# Interface edits in a minibinder designed against FeoB

The starting design was a 68-residue, three-helix minibinder set against a largely helical surface of the Fe(2+) transporter FeoB from Chloroflexota. All structures and binding changes described here were computational predictions rather than experimental observations.

Target sequence, possibly a single domain of the protein: MSDCILALAGNPNVGKSTIFNALTGMRQHIGNWPGKTVERKEGHVQVSGRTMTLVDLPGTYSLAARSLEEQIARDFIVRSQPKAVINVLDAANLERNLYLTAQLLETGARLILVLNMADVATSRGLVLNPHALSDELGCPAITMAASKGQGLAELRAALQGL

Starting binder sequence: QSKLEEIMLKIFAVIELNKPGDRTEEEEEEEDEEIIEILADTFTPEQLERLLKRRQKLRRRRRRRRRQ

Here is the predicted structure of the unmutated complex.
């Protein structure tokens, strides 16, 4: 398990880039995955006085490794063994997003769940129960409305427990 | 039963117990069709059958509790 690496995972279009930018700030390195034409973004996050590298994984719906993005994401998690995977979920489509979560948990990765777009979910009458999800899956679960700047402090607090 | 199957059952438990009780069987069948399509590349037909059977058991438990 790599003590200096964090991964950011999730389905496409769940607000992952907004959370990446909020955590890493202005110093980001953009390149390609080795031997691929898929963009790789990484940056630095301060965790309990340590500088950790946050790697932005391609958005995927599964780790079945059928697409190039799925192969990249699965290979990174299995081979690099990040200290934690920040799994960003669209709270307005939670069940579908949790299929990727199940596969991430199967790899043995330590997860922090971010139920993003919580404002959209609430406006649609959905009831979010992050505590029940956390208890059942054995990992922290927090809610965020990242586009509104809500929940970042809770995410940073969860990271400090690493 | 595989580790992934066990995790999926936990997810179903959290999701199903937090759904509104006034859902129709047609709505639930449509959800199941989506799950089959999504999970068919991950699980064998036998695993999918077990997962869907447990999902229906959770739905019946939820509906009975709300009728009482």
């Amino acid at each position: 398990m790599s003590d200096c690496i964090l991964a950011l995972a999730g389905n496409p279009n769940v607000g992952k880039s907004t959370i990446f930018n909020a955590l890493t700030g202005m110093r980001q390195h953009i390149g390609n995955w080795p031997g691929k034409t898929v963009e790789r973004k990484e940056g630095h996050v301060q965790v309990s006085g340590r500088t950790m590298t946050l790697v932005d994984l391609p958005g995927t719906y599964s780790l079945a490794a059928r697409s190039l993005e799925e192969q990249i994401a699965r290979d990174f998690i299995v081979r690099s063994q990040p200290k934690a995977v920040i799994n960003v979920l669209d709270a307005a489509n939670l069940e579908r997003n949790l299929y990727l979560t199940a596969q991430l948990l199967e790899t043995g990765a330590r997860l922090i769940l971010v139920l993003n777009m919580a404002d959209v979910a609430t406006s649609r009458g959905l009831v979010l129960n992050p505590h029940a999800l956390s208890d059942e899956l054995g990992c922290p679960a927090i809610t965020m409305a990242a586009s509104k700047g809500q929940g970042l402090a809770e995410l940073r607090a969860a990271l400090q427990g690493l | 039963q595989s580790k992934l199957e066990e995790i999926m059952l936990k997810i179903f438990a959290v999701i199903e117990l937090n759904k509104p009780g006034d859902r129709t069987e047609e709505e639930e069948e449509e959800e199941d069709e989506e799950i089959i399509e999504i999970l068919a590349d991950t699980f064998t037909p036998e695993q999918l059958e077990r997962l869907l059977k447990r999902r229906q058991k959770l739905r019946r438990r939820r509906r009975r509790r709300r009728r009482q």

Binder helix 1 lay across a hydrophobic patch that included target Leu94, Leu98, Ala102 and Leu133. Helix 2 met target Arg66, Arg96 and Tyr99, and helix 3 contributed a salt bridge to target Glu95. Each candidate was made from, and compared with, the working design, meaning the best design up to that point. All edits refer to binder positions.

## The margins of the interface

The edit p.Phe12Ile replaced a helix 1 aromatic ring that only grazed target Glu95. With this edit made, binding was predicted to be comparable. Ile12 held no persistent contact, and binder Met8 lost its packing against target Tyr99 and Ala102. The ring apparently contributed little, and the edit was not kept.

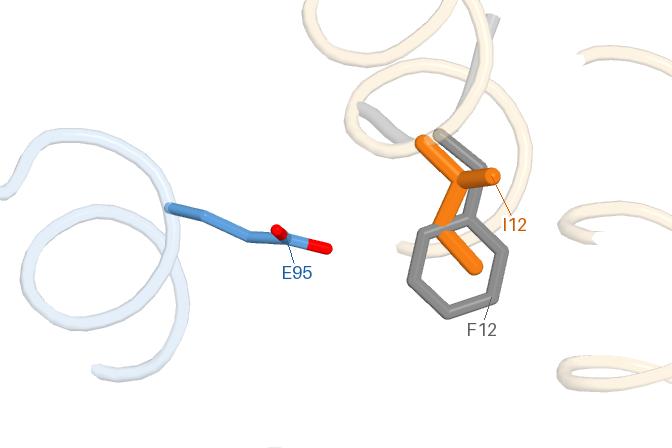
The p.Phe12Ile site, with the old side chain in gray, the new one in orange and target Glu95 in blue. Each close-up shows one of several predicted models, with close polar atoms joined by dashes; a bond that most other predictions lack is treated as absent in the text.

In helix 2, p.Asp41Val removed a carboxylate that rested against target Arg66 and formed a salt bridge with it. For this variant, the modelled interface bound no differently. Val41 still lay against Arg66 and made a backbone hydrogen bond to it, which may have offset the lost charge pair. Asp41 was retained.

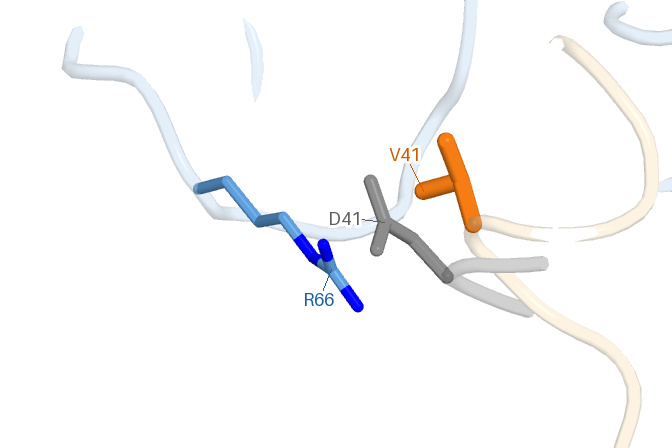
The p.Asp41Val site beside target Arg66.

The candidate p.Glu5Asp + p.Asp32Glu + p.Leu58Phe altered one residue in each helix, none in sustained contact with the target. Once edited, the binder was expected to grip about as tightly as the working design. The new side chains also stayed off the target, which probably explained the result despite some shifts in helix 1 packing. None was carried forward.

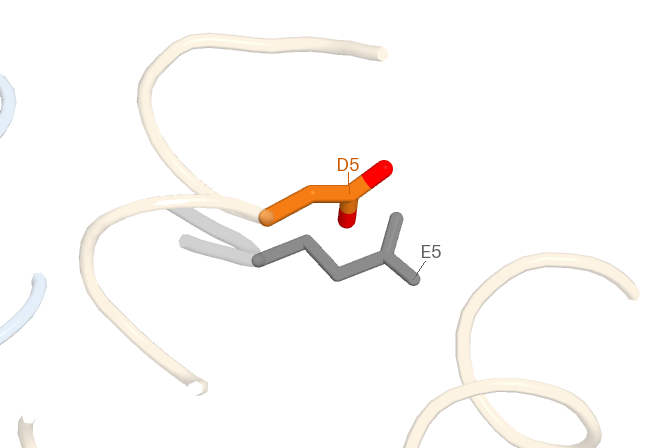
The p.Glu5Asp site, with no target residue near enough to be drawn.

## The hydrophobic patch and target Tyr99

In p.Val14Trp + p.Ile38Leu + p.Arg55Asn, the original valine touched target Ala132, Leu133 and Glu136, the isoleucine touched Tyr99, and the arginine paired with Glu95. Under these edits, predicted affinity went down, and the candidate was set aside. Trp14 reached target Leu94, Leu98 and Asn129 but left Glu136, Leu38 added contact with target Arg96, and Asn55 had no lasting partner. The indole's bulk or the missing salt bridge could have been responsible, but their effects were not separated.

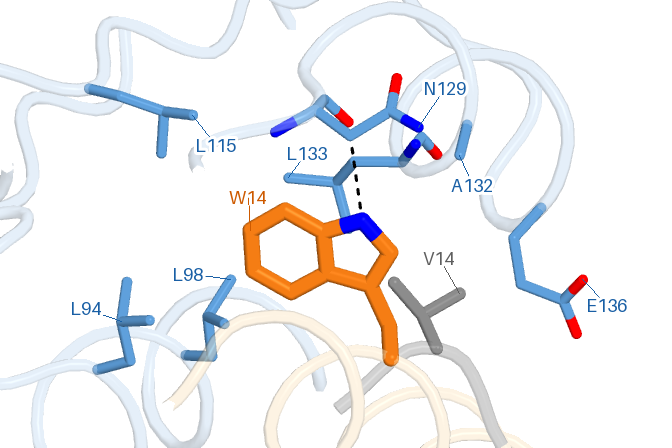
The p.Val14Trp site among target Leu94, Leu98, Leu115, Asn129, Ala132, Leu133 and Glu136.

The edit p.Ile35Thr introduced a hydroxyl where isoleucine had leaned on target Tyr99. The resulting complex was computed to bind as tightly as that of the working design. Thr35 kept the packing and hydrogen-bonded to target Glu95 and Tyr99, while helix 1 shed some hydrophobic contacts. The new bonds may only have repaid the cost of removing water from the hydroxyl. Ile35 stayed.

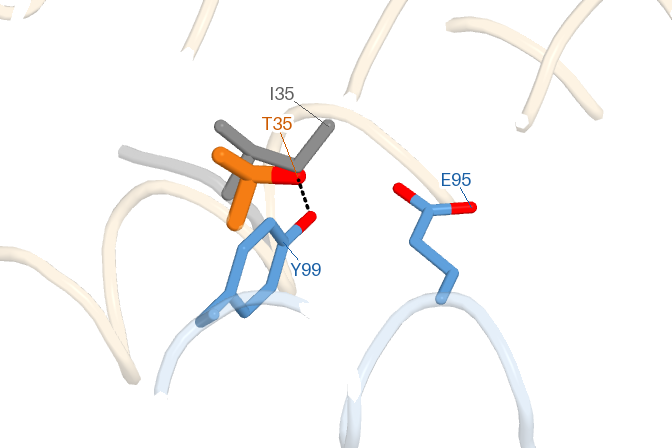
The p.Ile35Thr site with target Glu95 and Tyr99.

The candidate p.Met8Arg + p.Ile11Leu + p.Leu39Pro changed a group of nonpolar residues. Met8 had contacted target Tyr99 and Ala102, Ile11 target Leu98, Ala102 and Leu137, and Leu39 target Tyr99. Swapping in these edits left a far weaker predicted binder, which was discarded. It could not be placed reliably on the target, so no new contacts could be assigned. A charge in the hydrophobic patch and a proline within helix 2 were both plausible causes, although neither was tested alone.

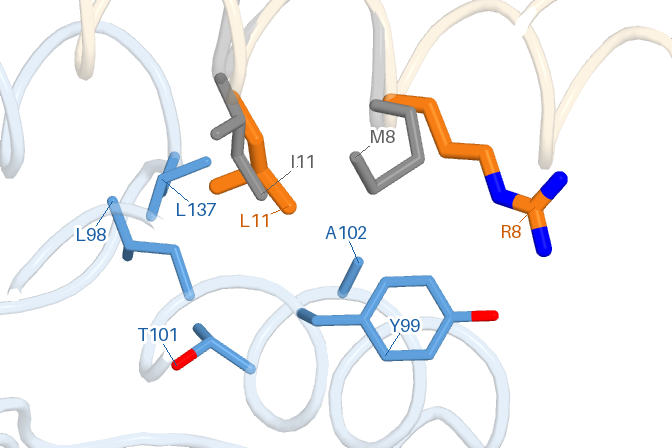
The p.Met8Arg + p.Ile11Leu sites with target Leu98, Tyr99, Thr101, Ala102 and Leu137.

Near the start of helix 1, p.Leu4Trp enlarged a side chain seated against target Ala102, Gln103 and Glu106. With tryptophan there, binding was predicted to be poorer, and Leu4 was kept. Trp4 touched the same residues, but contacts shifted along the helix: binder Met8, Val14 and Ile15 lost target Ala102, Ala132 and Leu94, respectively, while other contacts formed. The larger ring may have nudged the helix into a less favorable position.

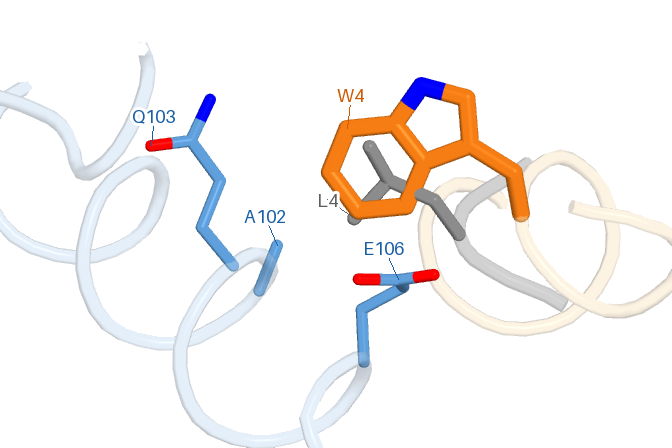
The p.Leu4Trp site against target Ala102, Gln103 and Glu106.

## The target loop around Val127 and the helix 2 face

At the far end of helix 1, p.Asn18Met replaced an amide that hydrogen-bonded to target Asn129. For this variant, the modelled interface bound better, and it became the working design. Met18 lay against target Val127 and Asn129, and its backbone hydrogen-bonded to that of Val127. A flexible, nonpolar side chain combined with main-chain pairing probably suited this loop better than a polar contact competing with water.

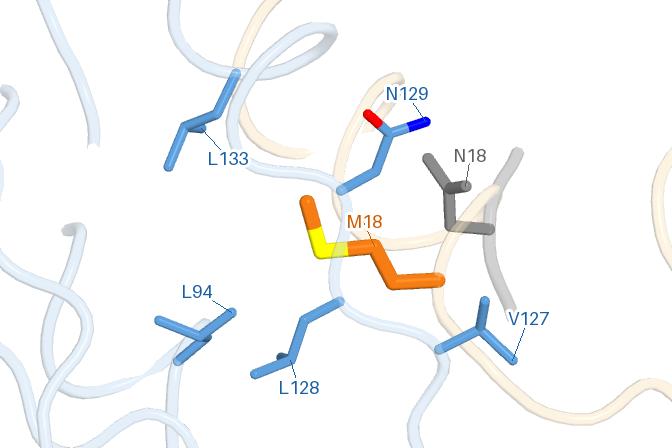
The p.Asn18Met site with target Leu94, Val127, Leu128, Asn129 and Leu133.

On the Met18 background, p.Glu34Gln neutralized the helix 2 residue that formed a salt bridge with target Arg96. Once this edit was made, the binder was expected to hold the target about as tightly as before. Gln34 merely brushed target Asn93, suggesting that the bridge had been worth little, as is common for ion pairs near solvent. The edit was not adopted.

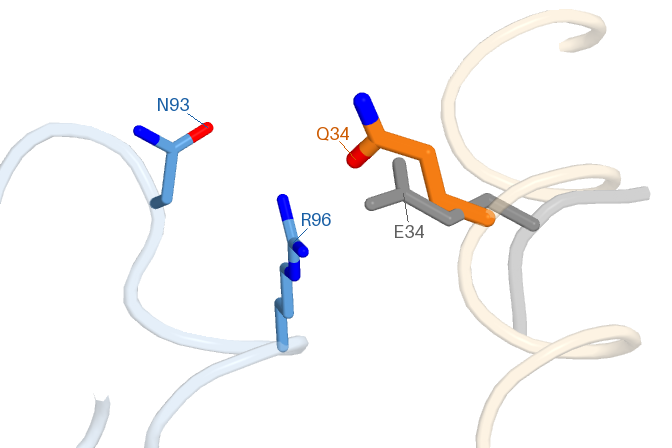
The p.Glu34Gln site near target Asn93 and Arg96.

The edit p.Leu39Ile moved the branch point of a side chain lying against target Tyr99. Under this edit, computed affinity held steady. Ile39 met the same ring, so either aliphatic shape appeared adequate, and the working design was unchanged.

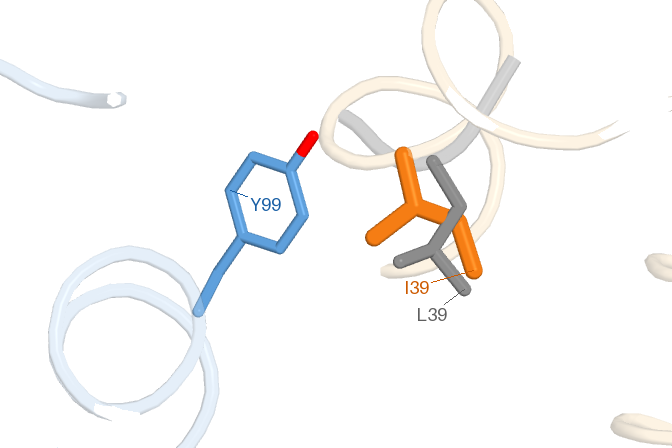
The p.Leu39Ile site beside target Tyr99.

The neighboring edit p.Ile38Glu placed an acid where isoleucine touched target Arg96 and Tyr99 in the working design. The variant complex was predicted to be as tight as the unedited one. Glu38 stayed against Tyr99, presumably through its methylene groups, but made no salt bridge with Arg96, and binder Thr42 lost its hydrogen bond to target Tyr99. The position seemed tolerant, and Ile38 remained.

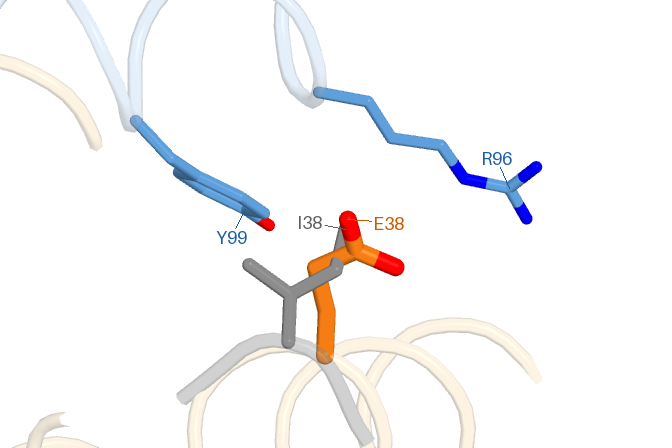
The p.Ile38Glu site with target Arg96 and Tyr99.

## The charged rim and adjoining helix 1 contacts

The edit p.Ile15Trp enlarged a residue that nestled against target Leu94, Glu95 and Leu98. Swapping it in left an equally good predicted binder, and it was not kept. Trp15 hydrogen-bonded to Glu95 and reached target Leu126, but gave up Leu94 and Leu98, while binder Lys19 lost its salt bridge to target Glu95. These gains and losses may have cancelled.

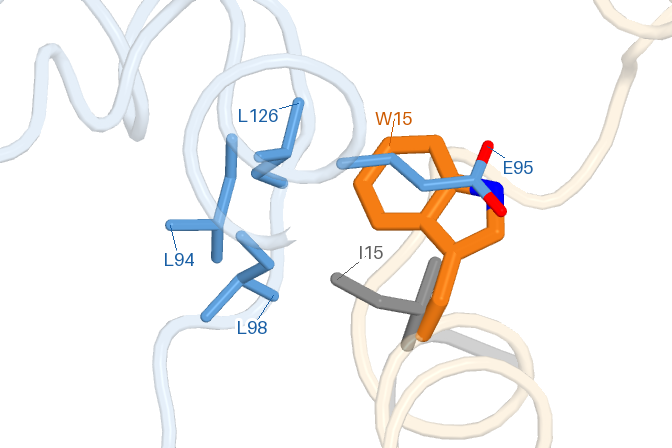
The p.Ile15Trp site among target Leu94, Glu95, Leu98 and Leu126.

In p.Lys10His, an imidazole replaced a lysine that ran alongside target Glu136. With this edit made, binding was expected to be comparable. His10 preserved the contact and added a hydrogen bond to Glu136, which probably offered little over hydration of the carboxylate. Lys10 was retained.

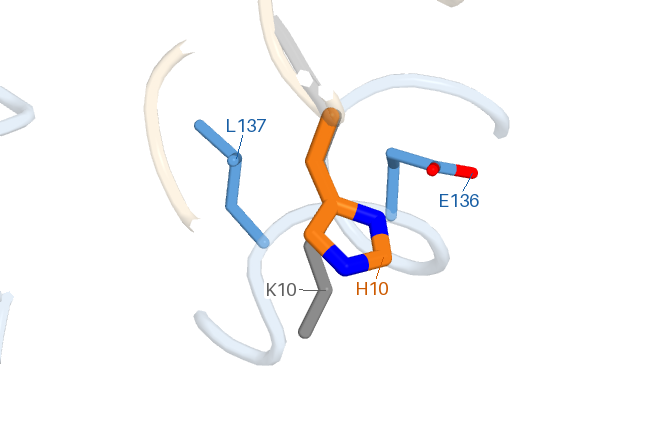
The p.Lys10His site near target Glu136 and Leu137.

The candidate p.Leu4Lys + p.Glu34Ala + p.Asp41Glu changed the leucine against target Ala102, Gln103 and Glu106, together with the acids paired with target Arg96 and Arg66. For this variant, the modelled interface bound far worse, and the edits were dropped. Lys4 formed a salt bridge with target Glu106 but left Ala102 and Gln103, while Ala34 and Glu41 made only glancing contacts. Each original bridge had been removed singly without a predicted penalty, so the lost leucine packing or the combined losses seemed likelier explanations than either bridge alone.

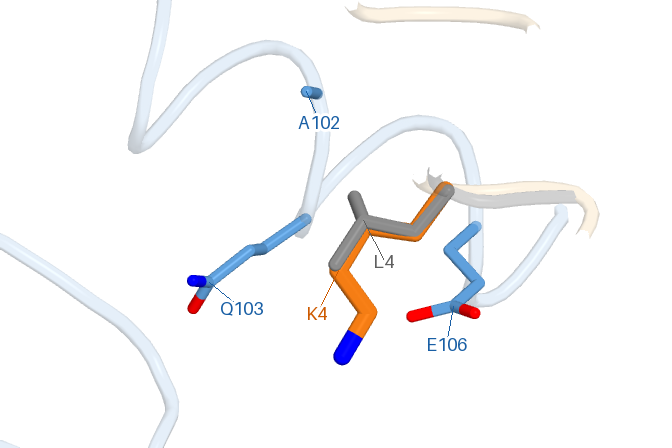
The p.Leu4Lys site with target Ala102, Gln103 and Glu106.

In p.Ile15Val + p.Ile38Leu + p.Asp41Pro, the outgoing Ile15 touched target Leu94, Glu95 and Leu98, Ile38 touched target Arg96 and Tyr99, and Asp41 paired with target Arg66. Once these edits were made, the binder was predicted to grip far more tightly, and it became the working design. Val15 kept Leu94 and Glu95, Leu38 kept both partners, and Pro41 rested against Arg66 without a charge pair. Binder Met18 also gained target Leu128. These modest changes did not readily explain so large a gain, and no single edit could be credited.

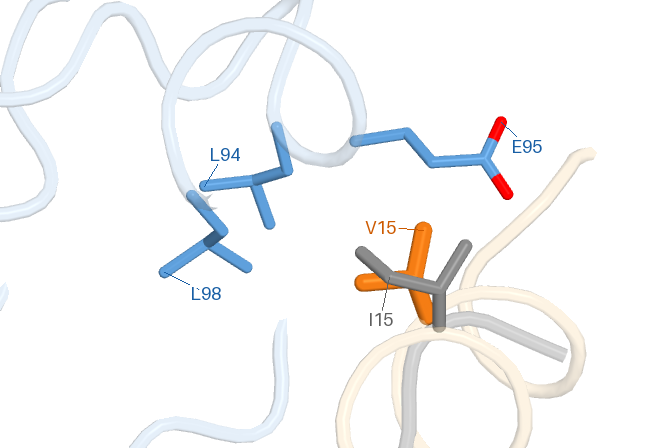
The p.Ile15Val site with target Leu94, Glu95 and Leu98.

The candidate p.Ile7Leu + p.Val14Leu + p.Arg23Met changed an isoleucine against target Ala102 and Leu105, a valine against target Ala132 and Leu133, and a loop arginine without a stable target contact. Under these edits, predicted affinity held steady, and none was adopted. Leu7 kept its partners, Leu14 added target Glu136, and Met23 remained unengaged. Elsewhere, a contact with target Leu133 was gained and others with Glu106 and Leu137 were lost, suggesting a roughly even exchange.

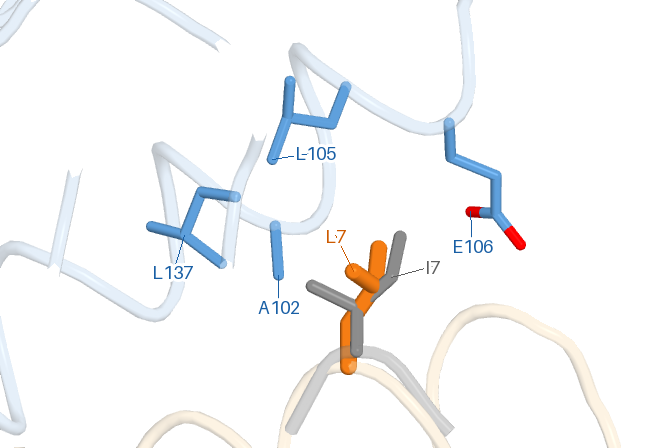
The p.Ile7Leu site with target Ala102, Leu105, Glu106 and Leu137.

## The whole interface

The best design overall carried p.Ile15Val + p.Asn18Met + p.Ile38Leu + p.Asp41Pro. It was predicted to bind far better than the starting design, with a confidently modelled interface.

Final binder sequence: QSKLEEIMLKIFAVVELMKPGDRTEEEEEEEDEEIIELLAPTFTPEQLERLLKRRQKLRRRRRRRRRQ

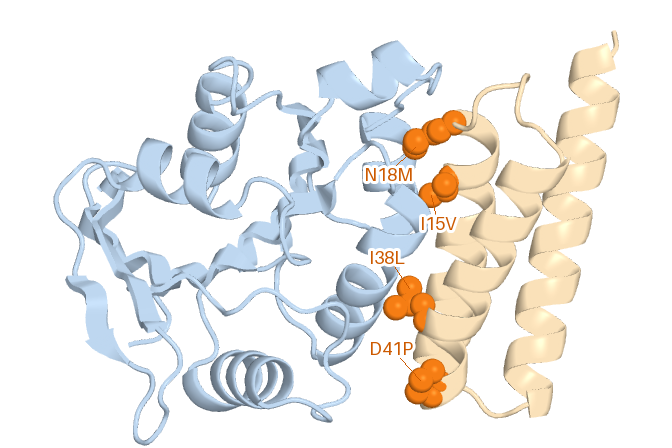
The final complex, with the target in pale blue, the binder in pale orange and side chains that differ from the start as orange spheres.

The predictions favored a helix 1 face of moderately sized nonpolar residues, with binder Leu4, Ile7, Met8, Ile11, Val14 and Val15 covering the target's hydrophobic patch. Methionine at binder position 18, against the target loop from Val127 to Asn129, was the only improvement traced to one edit. On helix 2, the favored arrangement placed binder Leu38 and Leu39 against target Tyr99 and Pro41 against target Arg66, although Val15, Leu38 and Pro41 were supported only as a set. Binder Lys19 and Arg55 supplied positive partners for target Glu95, whereas extra hydrogen bonds from positions 10, 15 and 35 brought no predicted benefit.

The predictions disfavored tryptophan at binder position 4. They also argued, less specifically, against combinations that put charge at positions 4 or 8, introduced proline at 39, or coupled tryptophan at 14 with the loss of Arg55.